The target was proteasome assembly chaperone 3 from Chironomidae.

Target sequence: MPTNNEAFEYLEAFEISGEHTEFVVQKFQNRTLIIITQFNKIGNFYTVKNQVFNDQNALASRSTQIFDIQQKFGPQSIEIEGAVRYLMNFIDTSHEILISLSLKNPEEIEKEILDKIKDVLTKISVLMK

Starting minibinder sequence: MKLTKKDYELAAKEAALILSSPAFKGKQSKEEREAIFEFLYNYNVDVMEDMLKEGKDPEDLRQ

Co-folded model of the target and the binder:
Amino acid sequence: MPTNNEAFEYLEAFEISGEHTEFVVQKFQNRTLIIITQFNKIGNFYTVKNQVFNDQNALASRSTQIFDIQQKFGPQSIEIEGAVRYLMNFIDTSHEILISLSLKNPEEIEKEILDKIKDVLTKISVLMK
Amino acid sequence: MKLTKKDYELAAKEAALILSSPAFKGKQSKEEREAIFEFLYNYNVDVMEDMLKEGKDPEDLRQ
Repeated sequence: MPTNNEAFEYLEAFEISGEHTEFVVQKFQNRTLIIITQFNKIGNFYTVKNQVFNDQNALASRSTQIFDIQQKFGPQSIEIEGAVRYLMNFIDTSHEILISLSLKNPEEIEKEILDKIKDVLTKISVLMK
Repeated sequence: MKLTKKDYELAAKEAALILSSPAFKGKQSKEEREAIFEFLYNYNVDVMEDMLKEGKDPEDLRQ
């Protein structure tokens, strides 16, 4: 019975601005699955691929990470997609990410909530190294 | 250069394991769970096919 946590590389819950928030991370050979939920459900999935710009040596210094983010499951949400784009700047995207960001108030996402989620994701990245 | 029956079974097993997470103790309906399973299964198959193209064994899906 005590083996269900062995199915996941990371499983932890935090209270973020008064909302119970679950984080699930699973690494596969060439991808990482991230699930963040504030209502104990999977509400969506997005794939994230880091596009490498390689114009010229001089232009390489201006290379901002460019993400190809595609909604693959669930209702479309510009707000959630923008939140995903923000968060991906702070984690390792050398492999494709499959992410579910299932927030309680997806139409009004506060920057403070995103920053706290970012801090948790940064901590997870360090712990899983 | 083709996925085996065992590879498809692994893709399904991994999709089911994701859905078994305690983070989803809430109420996803049976229809929602079936749709999520189908999505994850197909995603896992696509990843395994990419692994084959890279000369990797789909049974190492979990590294």

All structures and outcomes below came from computational prediction, and none was measured in an experiment.

## Variant 1: position 61

Histidine went in place of the binder's loop residue Leu61, which lay against target Phe28 and formed a backbone hydrogen bond with target Gln29. With this swap, predicted association deteriorated. Histidine kept these contacts, so its more polar ring may simply have suited Phe28 less well.

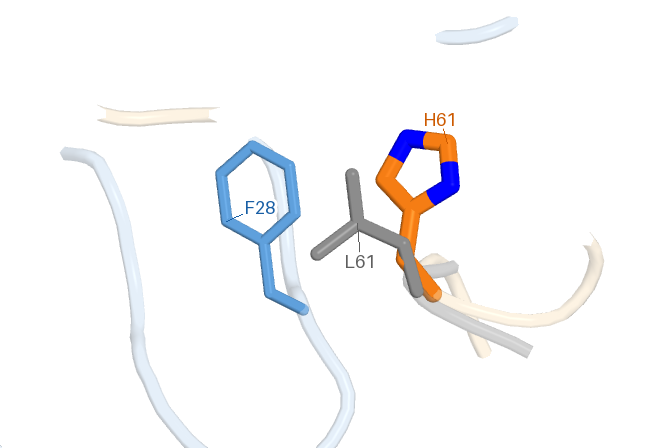
Histidine (orange) in place of Leu61 (gray), with target Phe28 (blue). Only one of the repeated predictions is pictured each time, with dashes for its possible hydrogen bonds; the description keeps to bonds found in a majority of the models.

## Variant 2: positions 61 and 62

Glycine replaced Leu61, and lysine replaced Arg62, which had touched target Ala7 and Phe28 and hydrogen-bonded to the Ala7 backbone. The variant was predicted to fall behind the starting design. Neither new residue held the target, suggesting a loosened tail, although binder Glu14 gained a salt bridge with target Arg31.

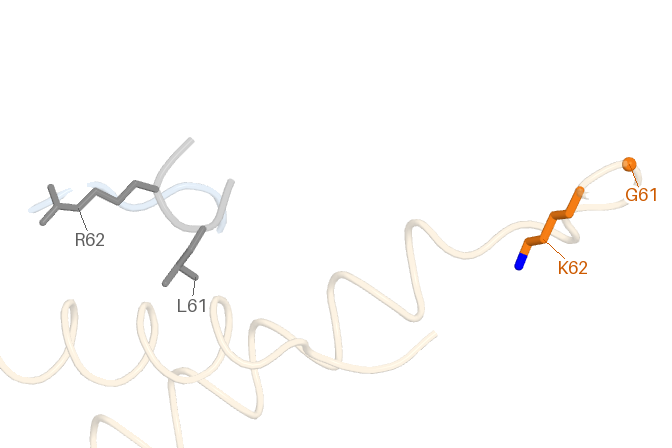
Gly61 and Lys62, with the old binder overlaid on the new pose and no target residue near enough to draw.

## Variant 3: position 14

Methionine went in place of Glu14, a first-helix residue that only grazed target Phe28. Carrying it, the binder was predicted to bind worse. Met14 settled against Phe28 while binder Arg62 lost that ring, so the swap may only have traded contacts.

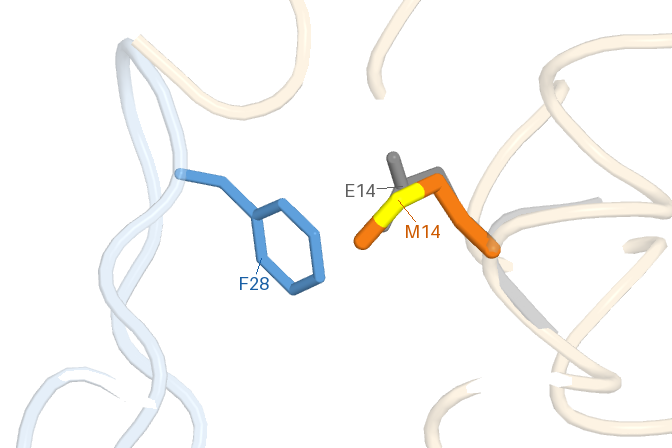
Methionine in place of Glu14, with target Phe28.

## Variant 4: positions 14 and 43

Leucine replaced Glu14, and glycine replaced second-helix Tyr43, which rested on target Arg31 and Leu98 and hydrogen-bonded to Glu96. Predicted affinity fell sharply, and no reliable bound arrangement emerged. Exchanging a large interface ring for helix-destabilizing glycine was a plausible cause, but neither swap was tested alone.

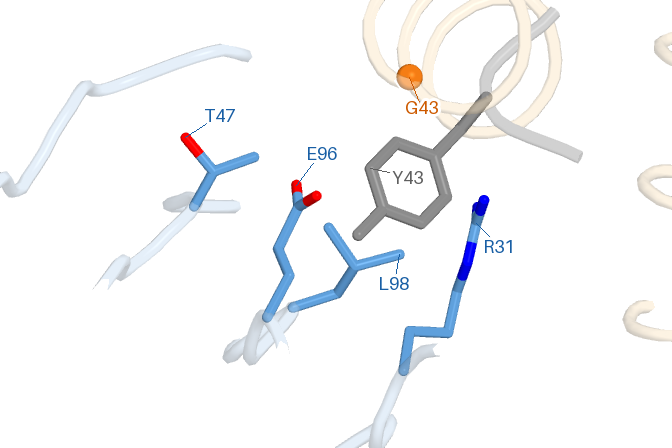
Glycine in place of Tyr43, with target Arg31, Thr47, Glu96 and Leu98.

## Variant 5: position 61

Asparagine went in place of Leu61, beside target Phe28 and Gln29. All told, the variant was predicted to bind more weakly. Asn61 held neither residue, probably because a short amide is a poor substitute for a nonpolar side chain against an aromatic ring.

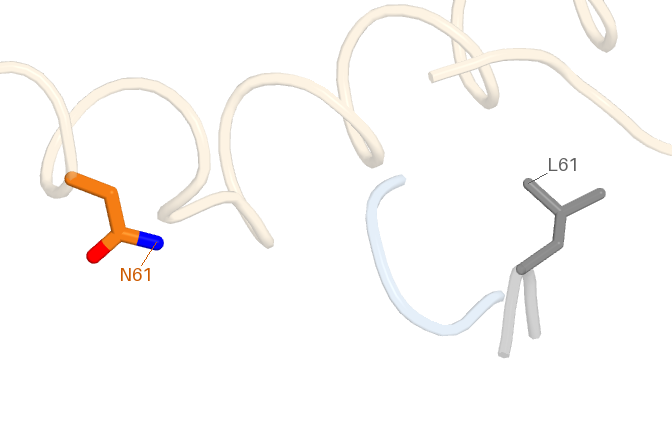
Asparagine in place of Leu61, with the old binder overlaid on the new pose and no target residue near enough to draw.

## Variant 6: positions 35 and 61

Leucine replaced second-helix Ala35, which touched target Phe73, and valine replaced Leu61. Predicted association held roughly steady. Both positions kept their partners, consistent with tolerance for other aliphatic side chains, though binder Tyr43 lost its hydrogen bond to target Glu96. Neither swap was carried forward.

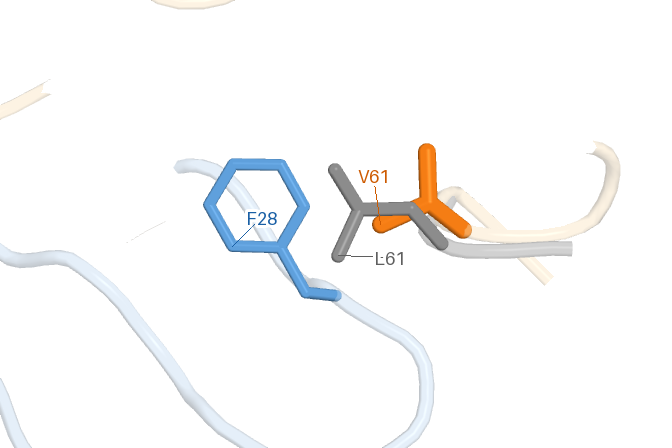
Valine in place of Leu61, with target Phe28.

## Variant 7: positions 19 and 56

Histidine replaced first-helix Leu19, at the fringe of target Ile42, and arginine replaced loop residue Lys56, which lay on target Gln29. The pair came out behind the best design so far in the prediction. Arg56 retained Gln29 and His19 made no lasting contact, changes too small to explain the decline.

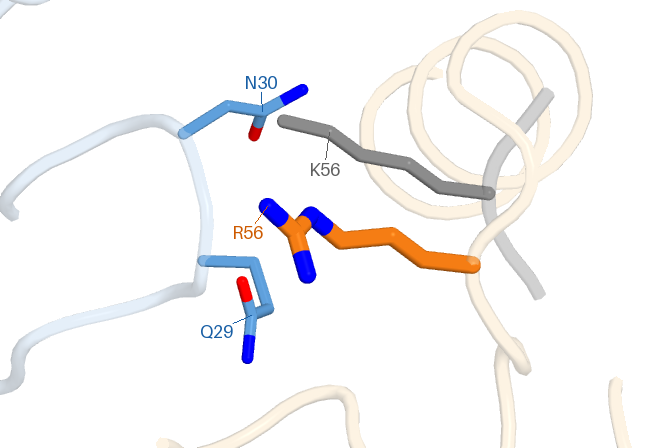
Arginine in place of Lys56, with target Gln29 and Asn30.

## Variant 8: position 23

Arginine went in place of Ala23, in the loop between the helices, which touched target Glu22 and made a backbone hydrogen bond with target Asn40. The binder was predicted to bind much as before. Arg23 formed a salt bridge with Glu22 and reached target Leu11 and Val24, but binder Pro22 lost Leu11, perhaps offsetting the gain. The swap was not kept.

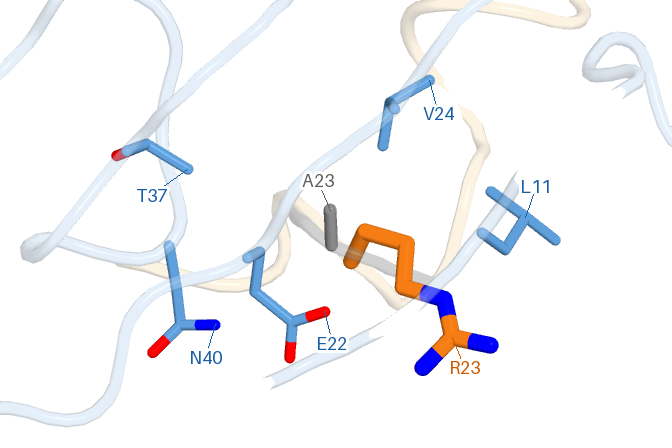
Arginine in place of Ala23, with target Leu11, Glu22, Val24, Thr37 and Asn40.

## Variant 9: positions 27 and 61

Glutamate replaced loop residue Lys27, which only brushed target Lys41, and valine replaced Leu61. Predicted affinity was retained. Glu27 stayed marginal, apparently too peripheral to exploit the opposite charge, and Val61 again preserved the leucine's contacts. The starting design remained the reference.

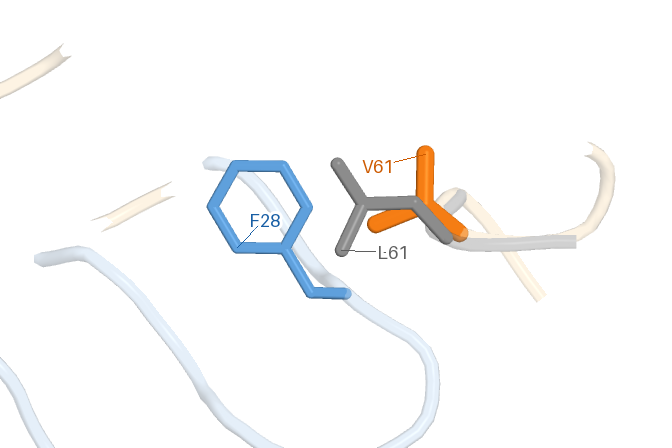
Valine in place of Leu61, with target Phe28.

## Variant 10: positions 18 and 61

Glutamines went in place of Leu61 and of first-helix Ile18, which sat on target Leu33. Overall, the variant was predicted to bind far more weakly. Gln18 still touched Leu33 and added a hydrogen bond to target Gln26, and Gln61 kept the leucine's contacts. Placing amides against nonpolar surfaces may have been costly, but their effects could not be separated.

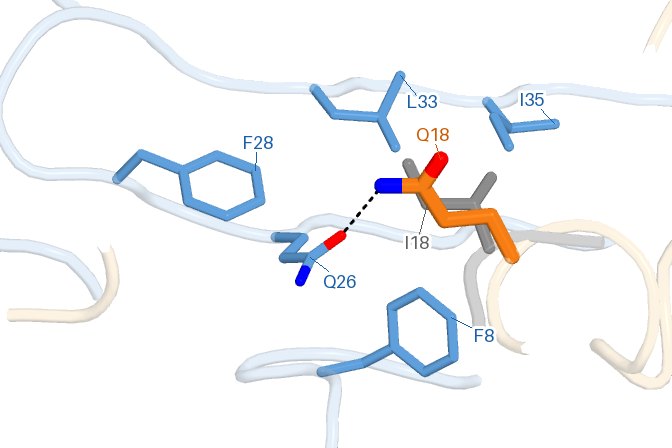
Glutamine in place of Ile18, with target Phe8, Gln26, Phe28, Leu33 and Ile35.

## Variant 11: position 61

Lysine went in place of Leu61, next to target Phe28 and Gln29. Modelled association worsened. Lys61 had no stable partner and binder Arg62 also left Phe28, suggesting that the charged side chain favored solvent over the ring.

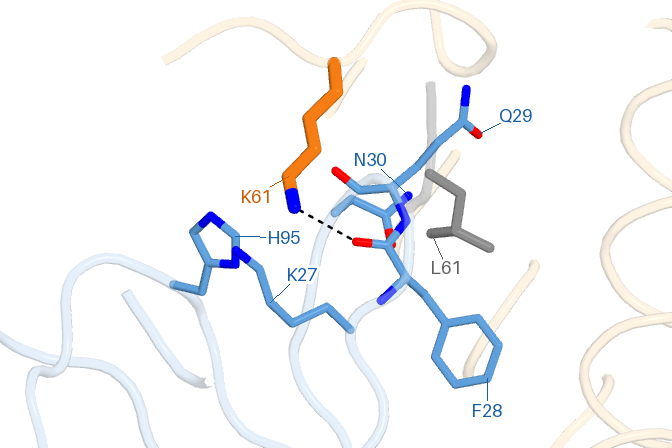
Lysine in place of Leu61, with the old binder overlaid on the new pose and target Lys27, Phe28, Gln29, Asn30 and His95.

## Variant 12: positions 25 and 61

Alanine replaced loop residue Lys25, which skimmed target Asn40, and arginine replaced Leu61. The variant was predicted to trail the best design so far. Neither new residue engaged the target, and binder Arg62 again lost Phe28. The resemblance to variant 11 pointed toward position 61 without excluding a role for Ala25.

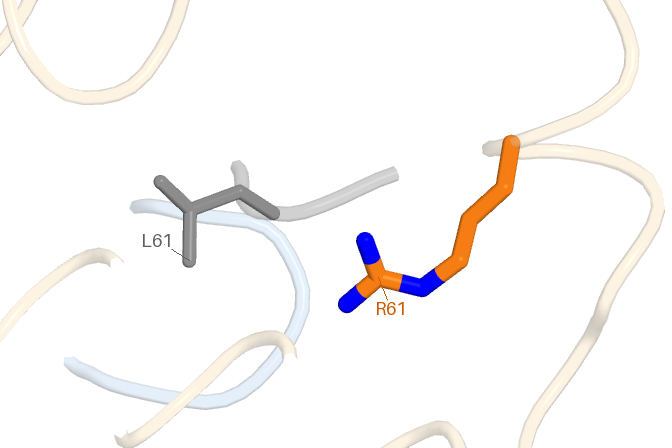
Arginine in place of Leu61, with the old binder overlaid on the new pose and no target residue near enough to draw.

## Variant 13: position 28

Tyrosine went in place of the binder's loop residue Gln28, which lay against target Lys41 and Ile42 and hydrogen-bonded to the Ile42 backbone. Carrying it, the binder was predicted to bind far worse. The hydrogen bond survived, but Tyr28 and binder Ile36 both lost their packing against Ile42. Binder Ala23 and Phe24 also let go of target Asn40 and Lys41, respectively, so the bulky ring probably disturbed the loop's fit.

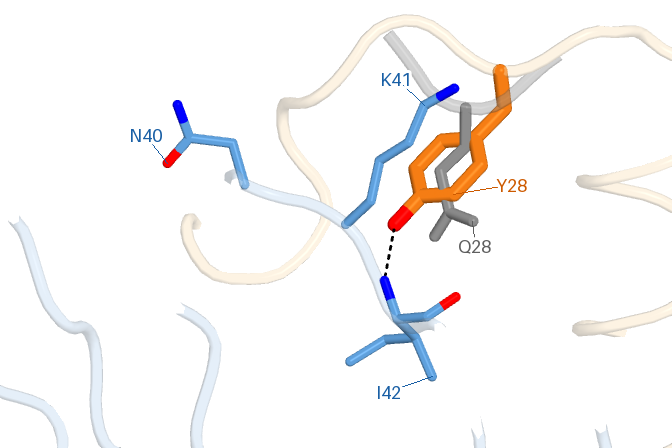
Tyrosine in place of Gln28, with target Asn40, Lys41 and Ile42.

## Variant 14: positions 43 and 44

In the second helix, tryptophan replaced Tyr43, the partner of target Arg31, Glu96 and Leu98, and leucine replaced Asn44, which had no consistent contact. Predicted affinity improved, making this the best design so far. Trp43 gave up the Glu96 hydrogen bond but kept Arg31 and Leu98, and both new side chains reached target Phe28. Greater nonpolar coverage of that ring probably helped, though neither swap could be credited alone.

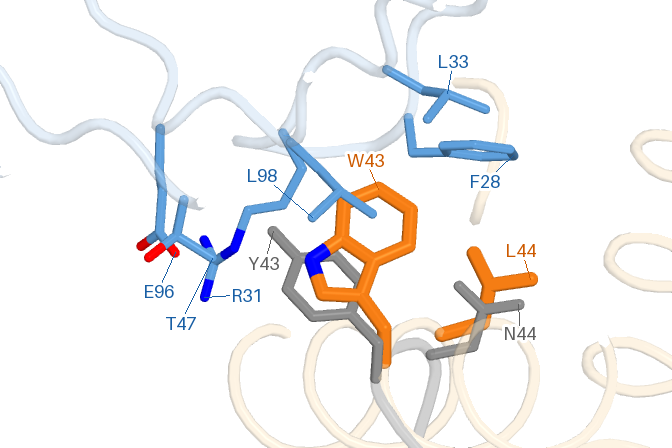
Tryptophan and leucine in place of Tyr43 and Asn44, with target Phe28, Arg31, Leu33, Thr47, Glu96 and Leu98.

## Variant 15: positions 22 and 47

In the design carrying Trp43 and Leu44, lysine replaced loop residue Pro22, which touched target Leu11, and proline replaced second-helix Val47, which touched target Arg31. On balance, predicted binding was weaker. Lys22 met target Glu6 instead of Leu11, and Pro47 kept Arg31, while binder Phe39 lost target Phe73. Either a more flexible loop or a proline-strained helix could have contributed.

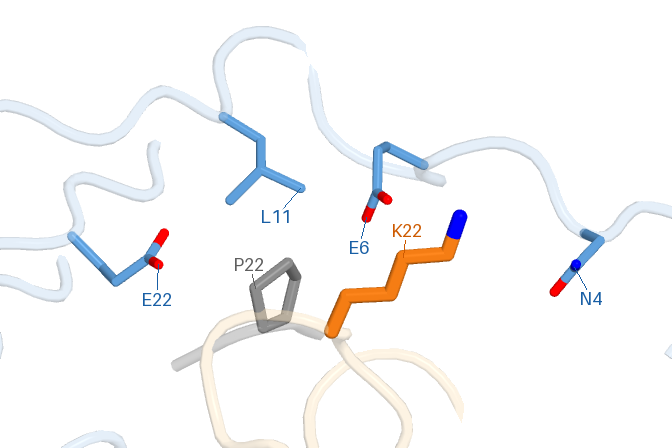
Lysine in place of Pro22, with target Asn4, Glu6, Leu11 and Glu22.

## Variant 16: position 17

Again in the design carrying Trp43 and Leu44, arginine went in place of first-helix Leu17, which touched target Ala7. With this swap, predicted association improved, and it was kept. Arg17 lay along target Glu6 and Phe8 and hydrogen-bonded to target Gln26. Its long chain and polar tip appeared to suit this mixed surface.

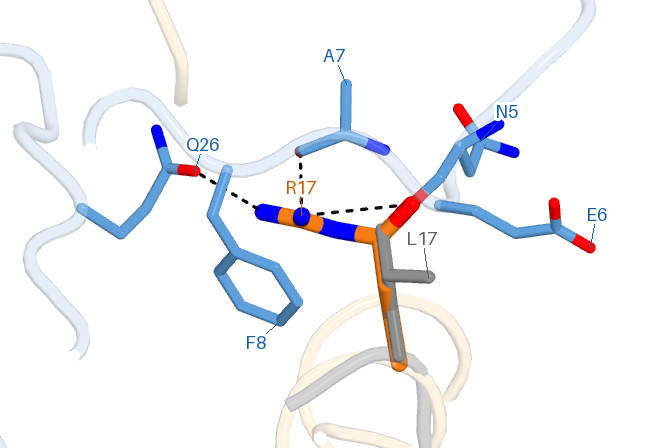
Arginine in place of Leu17, with target Asn5, Glu6, Ala7, Phe8 and Gln26.

## Final design and target preferences

The best design overall carried Arg17, Trp43 and Leu44. It was predicted to bind far better than the starting design, with a confidently modelled interface.

Final sequence: MKLTKKDYELAAKEAARILSSPAFKGKQSKEEREAIFEFLYNWLVDVMEDMLKEGKDPEDLRQ

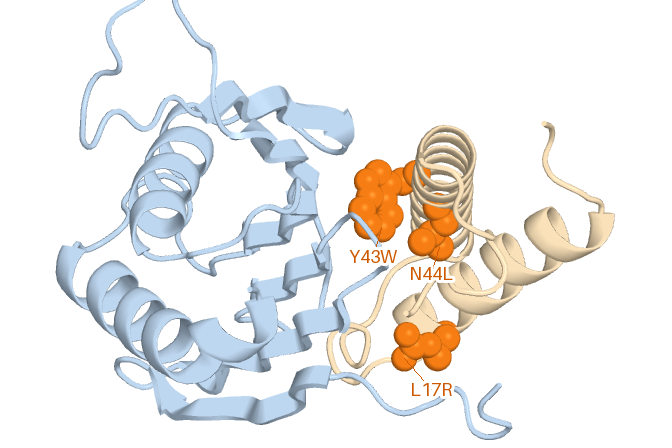
The final complex, with the target pale blue, the binder pale orange and side chains that differ from the start as orange spheres.

The predictions favored nonpolar coverage of target Phe28, supplied by binder Trp43 and Leu44 together with an aliphatic residue at 61, either leucine or, in paired swaps, valine. They also favored arginine at binder position 17, reaching target Phe8 and Gln26. The best design retained Ile18 against target Leu33 and Gln28 against the target loop at Lys41 and Ile42. Binder Ile36, Phe39 and Leu40 covered the hydrophobic patch around target Phe45 and Phe73, although these positions were never varied.

The predictions disfavored polar or charged residues at binder position 61, methionine at 14 and a bulky ring at 28. Glycine at 43 or 61, glutamine at 18, lysine at 22 and proline at 47 also warranted caution, though each appeared only in a paired swap. A new salt bridge or hydrogen bond did not by itself ensure better predicted binding.